# A nanobody against aspartate 1-decarboxylase

The target is bacterial aspartate 1-decarboxylase: MLFQILKSKIHRALVTDANVDYEGSVTLDLDLMEAAGLMTHEMVHIWDVTTGDRLYTYVMLPAPRGSGTVCINGSAAHRIKKGHIVILTSFVNLTLEEYKTHKAKKVLVDKNNKIVKVKEE

The starting nanobody, numbered sequentially along its chain, is: QVQLQESGGGLVQAGGSLRLSCAASGSISNIIVRDWDRQAPGKQRELVATITSGGRIYYADSVKGRFTISRDNAKNTVYLQMNSLKPEDTAVYYCNALKWVTKNTAERYWGQGTQVTVSS

A model of the two together, with the target as the first chain:
Amino acid sequence: MLFQILKSKIHRALVTDANVDYEGSVTLDLDLMEAAGLMTHEMVHIWDVTTGDRLYTYVMLPAPRGSGTVCINGSAAHRIKKGHIVILTSFVNLTLEEYKTHKAKKVLVDKNNKIVKVKEE
Amino acid sequence: QVQLQESGGGLVQAGGSLRLSCAASGSISNIIVRDWDRQAPGKQRELVATITSGGRIYYADSVKGRFTISRDNAKNTVYLQMNSLKPEDTAVYYCNALKWVTKNTAERYWGQGTQVTVSS
Repeated sequence: MLFQILKSKIHRALVTDANVDYEGSVTLDLDLMEAAGLMTHEMVHIWDVTTGDRLYTYVMLPAPRGSGTVCINGSAAHRIKKGHIVILTSFVNLTLEEYKTHKAKKVLVDKNNKIVKVKEE
Repeated sequence: QVQLQESGGGLVQAGGSLRLSCAASGSISNIIVRDWDRQAPGKQRELVATITSGGRIYYADSVKGRFTISRDNAKNTVYLQMNSLKPEDTAVYYCNALKWVTKNTAERYWGQGTQVTVSS
């Protein structure tokens, strides 16, 4: 039996751009991807703290390290706008045995999306 | 814990150069990036330069070609060579480092900052 368990969360990141005409995805600073354990094309959920909207998409090829990029691409940009605050979450399917030692990561950022801390949740 | 100490700031005329140093001490294993950030009065702090543990380097567009980040691992020190300085480079410069504290936790540590003032 597999359980869908929180893998990581990037907590209260600032949306730096939103482009309706681009292919649906989210583009992230490579630092954020590595801290959150996100791979290119991995599914990610986006919870918009500003509006209460939720959606899911996939992670695009990384933006440069240190850029602070959180860019919403495609139809999601009708809902999630530049300047919004979001939570990006990812999940993993675990057996009960794997769950017993699993700890999720919470990535905390400042207002420039620079990582302040990564903690267990 | 990591202690970071900046030095080398000061007053310099436009076109001049300064070299900033950031010495790290304490529990310095597993530092994955060392950064220089700056904050001018009334402005948000901005990234200036990054060097990773693997030696990859990134610069802000505003300093590219003028500033060089480097490190001396034996002294646990990161440098910022600032050439062709402009009045808009005037700021407090902060070194900072991100470290994996455990397998799943990381923390960013900051120095106290050093003032750089570029007069016209």

Every structure and every effect on binding described here is a computational prediction, not a measurement.

## The binding loops and the target's C-terminal stretch

The first design changes T to E at position 52, in CDR2, and R to D at position 108, in CDR3. The calculation strongly disfavors the pair, so the starting nanobody remains the incumbent, the best design so far. In it, T52 rests against the target's R65. R108 lies along the target's K114 and V116, hydrogen bonds to the backbone of I115, and pairs its own backbone with that of V116. Acids near R65 and K114 look sensible on paper, yet the variant has no reliable docked position, and the two changes cannot be judged separately.

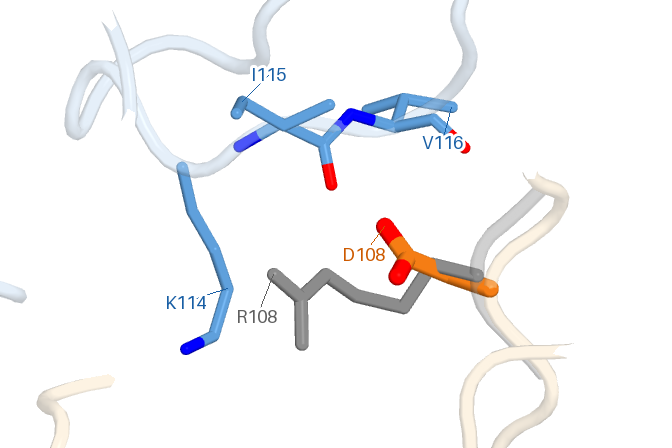
R to D at position 108, overlaid on the earlier pose near the target's K114, I115 and V116, with the old side chain gray, the new one orange and target residues blue. Each close-up shows one of several predicted models, with close polar atoms joined by dashes; a bond that most other predictions lack is treated as absent in the text.

Next come I to K at position 32, in CDR1, and N to R at position 104, in CDR3. Together they are predicted to stabilize the complex, and this design becomes the incumbent. Neither residue at position 32 keeps a steady hold on the target. N104 hydrogen bonds to the target's E120, whereas the longer, positive arginine forms a salt bridge with it and also hydrogen bonds to the backbone of the target's K103. These gains plausibly outweigh its closeness to the target's positive K105, although neither change is tested alone.

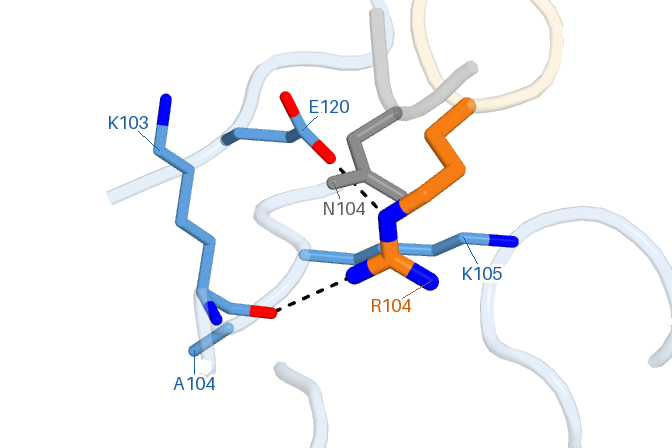
N to R at position 104, with the target's K103, A104, K105 and E120.

Changing R to M at position 34, in CDR1, leaves predicted stability about level, and the incumbent stays. Neither side chain makes a lasting contact with the target, which may be why losing the charge matters so little.

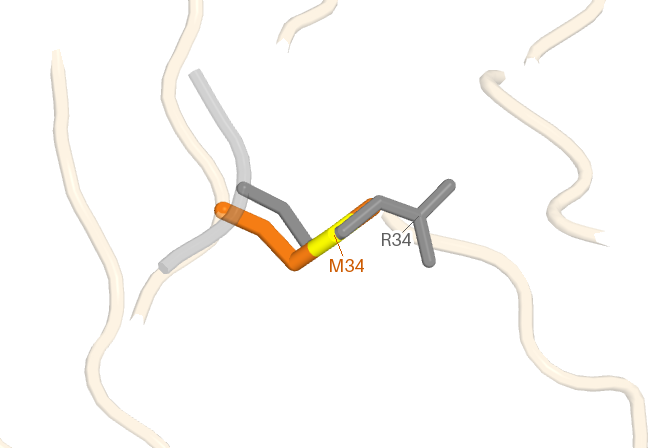
R to M at position 34, with no target residue near enough to draw.

## CDR2 and the R65 loop

This design combines R to S at position 56 with Y to N at position 58. The calculation favors it, and both changes are carried forward. In the previous incumbent, R56 has no steady partner and Y58 only grazes the target's R65. Now S56 brushes R65, N58 lightly touches P64 and R65, and the binder's T52 settles against R65. Smaller, neutral side chains may let CDR2 approach this positive loop more comfortably, but the benefit belongs to the pair.

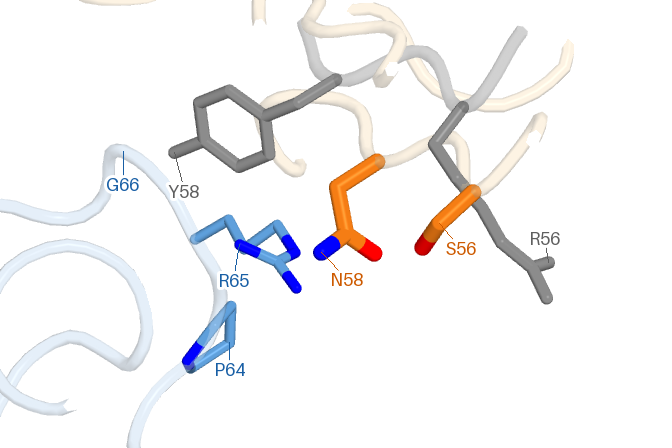
R to S at position 56 and Y to N at position 58, beside the target's P64, R65 and G66.

## Around K114 and K117

A single change, D to N at position 35 in CDR1, is predicted to destabilize the complex severely and is dropped. D35 forms a salt bridge with the target's K114, while asparagine makes only glancing contact. Because the two side chains are nearly the same size, the negative charge is probably what counts.

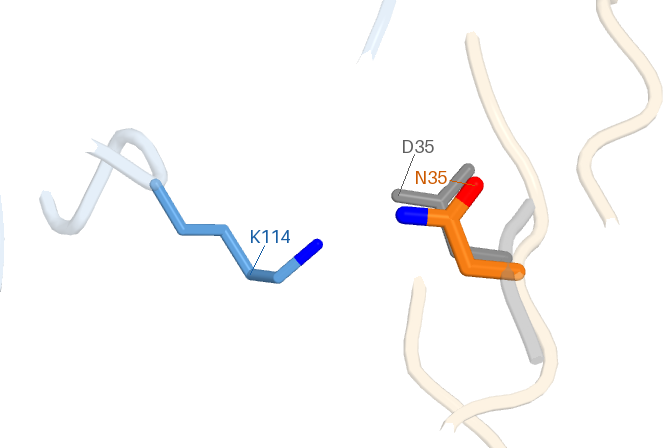
D to N at position 35, next to the target's K114.

The next design changes R to E at position 108 alone. It is heavily disfavored, and arginine stays. R108 sits near the like charge of the target's K114, but swapping in the opposite charge leaves no dependable model of the complex. Arginine's long reach across K114 and V116 and its hydrogen bond to the I115 backbone seem to be worth more than any repulsion costs. The lysine also already has acidic partners in the binder's D35 and D37.

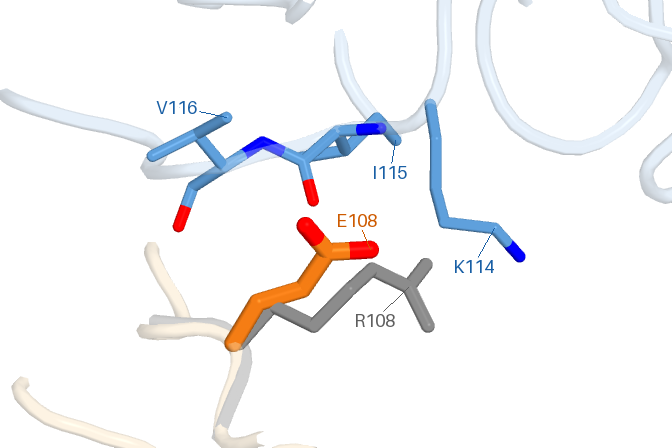
R to E at position 108, superimposed on the earlier pose with the target's K114, I115 and V116.

One residue earlier in CDR3, E to L at position 107 is predicted to stabilize the complex, giving a new incumbent. Glutamate both lies against the target's K117 and forms a salt bridge with it, and leucine keeps only the close contact. A lysine has a long hydrocarbon stem that can suit a nonpolar neighbor, and an exposed salt bridge may be worth little.

The loop adjusts too. The binder's R104 gains a backbone pairing with the target's E120 and leans on K103, while losing its hydrogen bond to the K103 backbone and moving away from the target's K105. The binder's W100 loses contact with the target's A35. Some of the gain may come from this rearrangement.

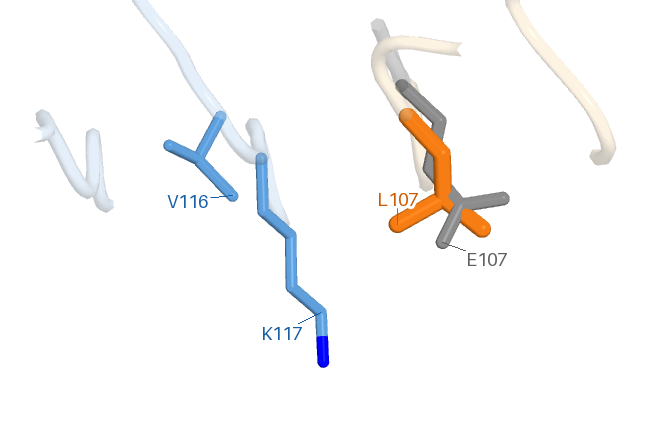
E to L at position 107, with the target's V116 and K117.

## CDR3 along the target's strand

Two CDR3 changes follow, N to E at position 96 and T to M at position 105. The calculation disfavors them by a wide margin, and neither is kept. In the incumbent, N96 just reaches the target's K114, and T105 skims K117, V118 and K119. No trustworthy binding mode emerges for the variant, and such light contacts do not explain the loss or show which change causes it.

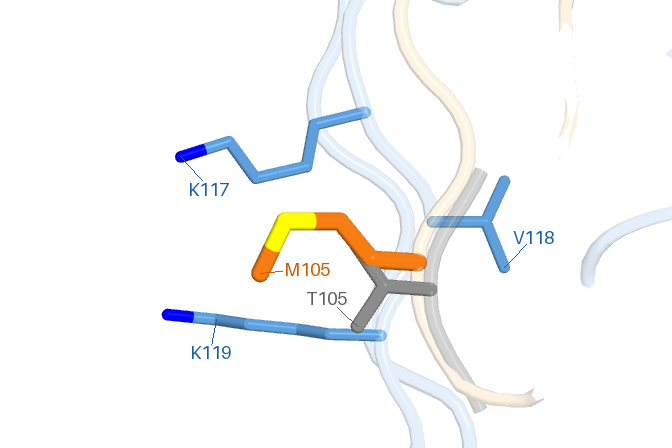
T to M at position 105, near the target's K117, V118 and K119.

Another design pairs R to F at position 104 with R to L at position 108. Predicted stability falls sharply, and the incumbent stands. R104 lies against the target's K103 and E120, while R108 holds the stretch from K114 to V116. With both replaced by nonpolar residues, the nanobody cannot be placed with confidence. Leucine cannot make a side-chain hydrogen bond, which fits the idea that position 108 needs arginine, but the phenylalanine may also contribute.

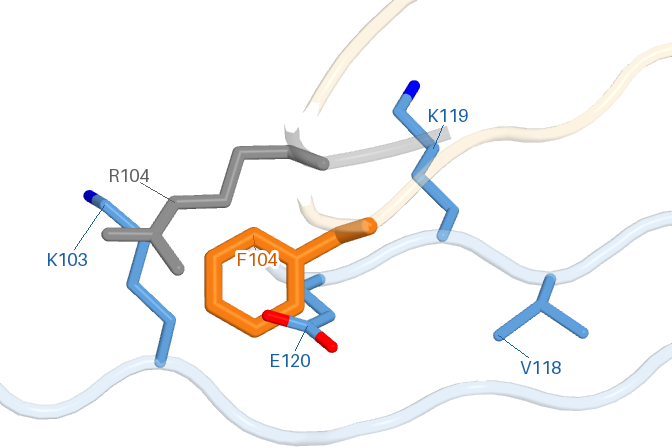
R to F at position 104, mapped onto the earlier pose with the target's K103, V118, K119 and E120.

## CDR1 and the edge of the interface

The change from V to I at position 33 is favored by the calculation and joins the incumbent. Valine has no steady contact, whereas isoleucine, one carbon larger, just reaches D31 in a target helix. In CDR2, S56 gains a hydrogen bond to the target's R65. So faint a touch on D31 explains little, and the extra bulk may instead act by subtly reseating the loops.

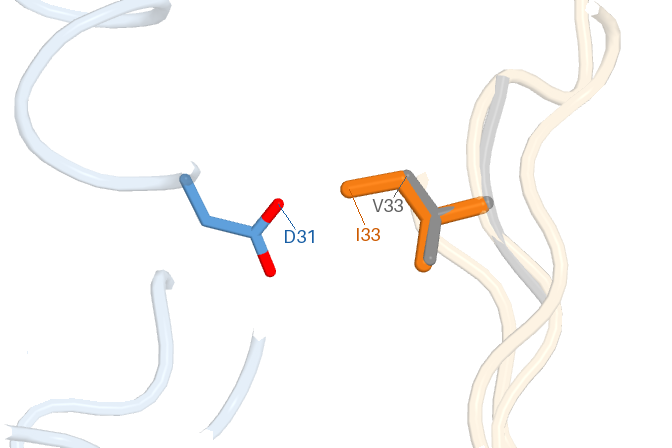
V to I at position 33, with the target's D31.

With N to G at position 30, the complex is predicted to be much less stable, so asparagine is retained. Neither residue touches the target consistently, and the contacts offer no explanation. Glycine's flexibility could loosen CDR1, but that is conjecture.

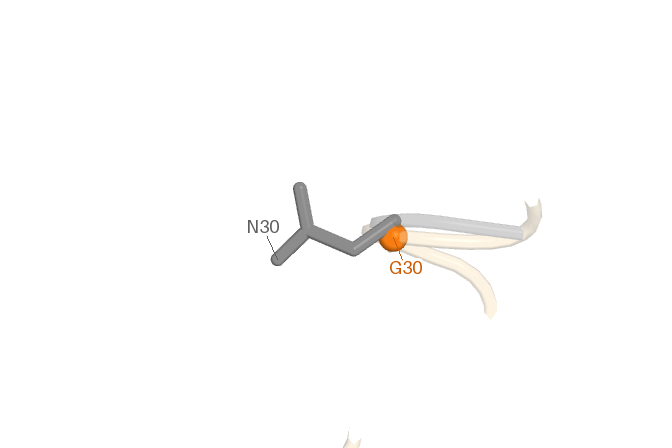
N to G at position 30, where no target residue lies close enough to be shown.

## The V118 region and the CDR2 flank

In CDR3, A to D at position 106 is strongly disfavored and goes no further. Like alanine, aspartate pairs its backbone with the target's V118 and sits against that residue. However, the binder's W100 loses its contacts with V118 and E120, while T105 moves closer to K117. A larger, charged side chain beside the nonpolar valine probably disturbs the tryptophan's seat.

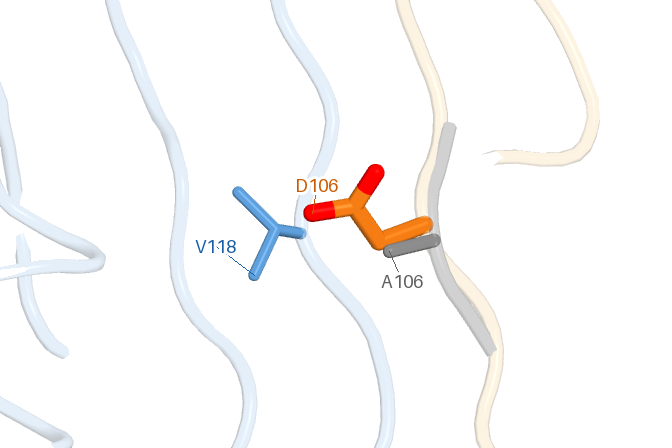
A to D at position 106, against the target's V118.

The following design changes I to T at position 57, in CDR2, and T to E at position 105. The calculation finds little difference, and the incumbent is unchanged. Position 57 has no steady target contact with either residue. E105 turns threonine's light touch into firmer contact and a salt bridge with the target's K117, without a net predicted benefit.

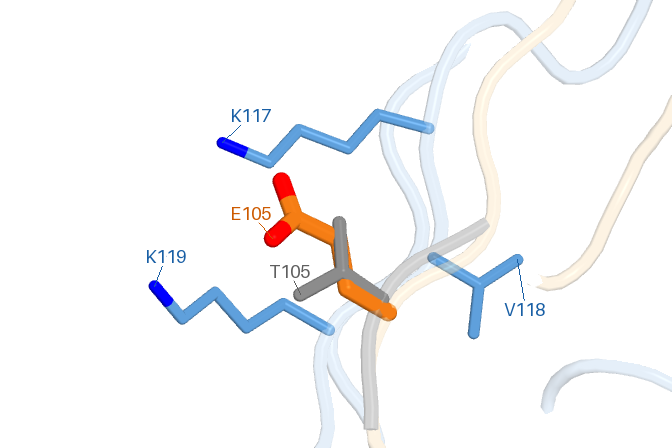
T to E at position 105 in the two-change design, with the target's K117, V118 and K119.

On its own, I to T at position 57 is neither favored nor disfavored, and it is not adopted. The position again stays clear of the target. The hydrogen bond from the binder's S56 to the target's R65 disappears, suggesting that this bond contributes little.

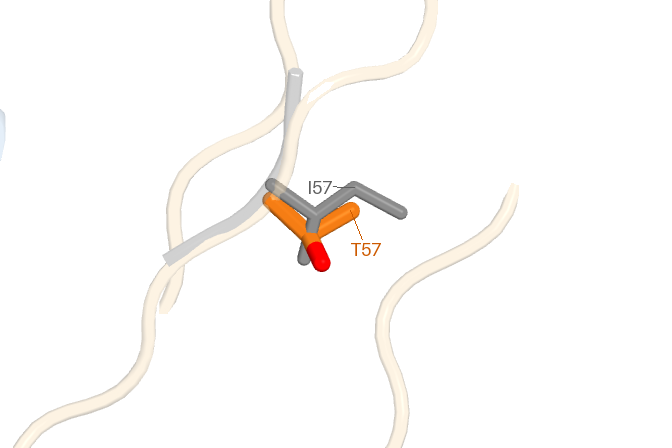
I to T at position 57, with no target residue within drawing range.

Taken alone, T to E at position 105 also leaves predicted stability essentially unchanged, so threonine stays. The glutamate lies against the target's K117 and K119 and forms salt bridges with both, and the binder's R104 is no longer close to the like charge of K103. The cost of pulling these charged groups away from water may cancel their attraction.

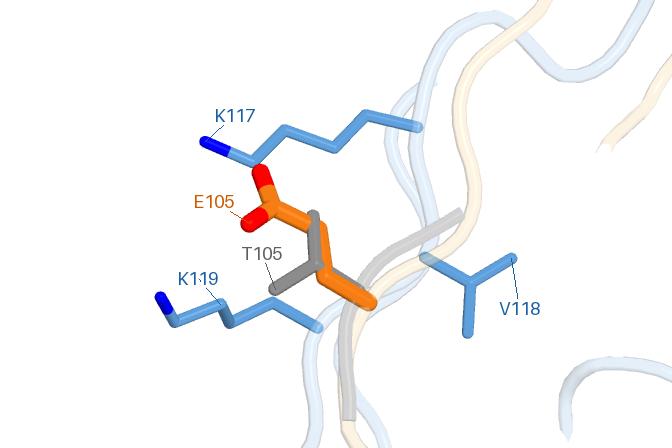
T to E at position 105 as a single change, with the target's K117, V118 and K119.

## The K114 and I115 patch

This design makes D to K at position 35 and L to Y at position 98, in CDR3. It is predicted to destabilize the complex greatly and is set aside. In the incumbent, D35 pairs with the target's K114 and L98 nestles against I115, while the variant yields no credible bound arrangement. Lysine would replace attraction with repulsion, consistent with the asparagine result, though the bulkier tyrosine may add to the damage.

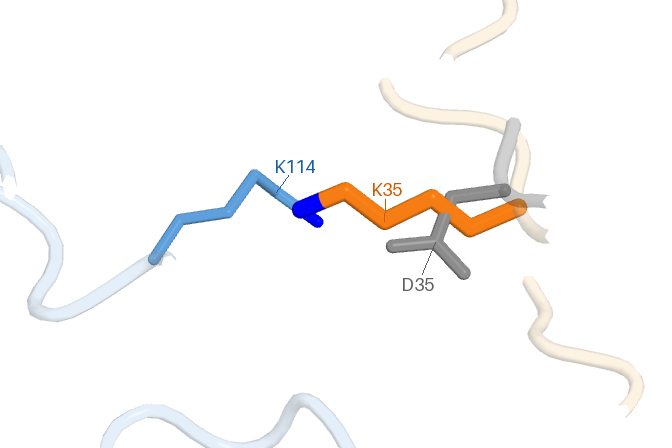
D to K at position 35, placed on the earlier pose beside the target's K114.

## The interface as a whole

The best design is the incumbent carrying K32, I33, S56, N58, R104 and L107. The calculation favors it far above the starting nanobody and models its interface with confidence.

Its sequence is: QVQLQESGGGLVQAGGSLRLSCAASGSISNIKIRDWDRQAPGKQRELVATITSGGSINYADSVKGRFTISRDNAKNTVYLQMNSLKPEDTAVYYCNALKWVTKRTALRYWGQGTQVTVSS

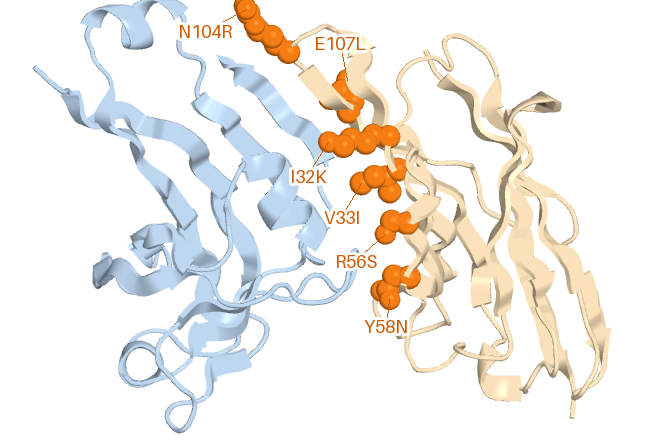
The whole final complex, with the target pale blue, the binder pale orange and the side chains that differ from the start as orange spheres.

The predictions favor a binder that grips the target from K114 to E120, with CDR3 pairing backbone to backbone at V116, V118 and E120. The target's K114 calls for an acid at binder position 35, supported in the model by D37 and W110, and arginine is preferred at 108 despite its charge. Nonpolar residues line the rest of this stretch: L98 against I115, L107 against K117, and W100 with a small A106 against V118. R104 meets E120 at one end, and the framework's R45 forms a salt bridge with the target's D110 at the other. The R65 loop appears to suit small, neutral polar residues at binder positions 50, 52, 56 and 58, and isoleucine is favored over valine at 33.

The calculations argue against removing the charge at 35, placing an acid at 106 or 108, or putting glycine at 30. They also give no reason to match every target lysine with an acid, since salt bridges from position 105 bring no predicted gain and leucine is favored over glutamate at 107.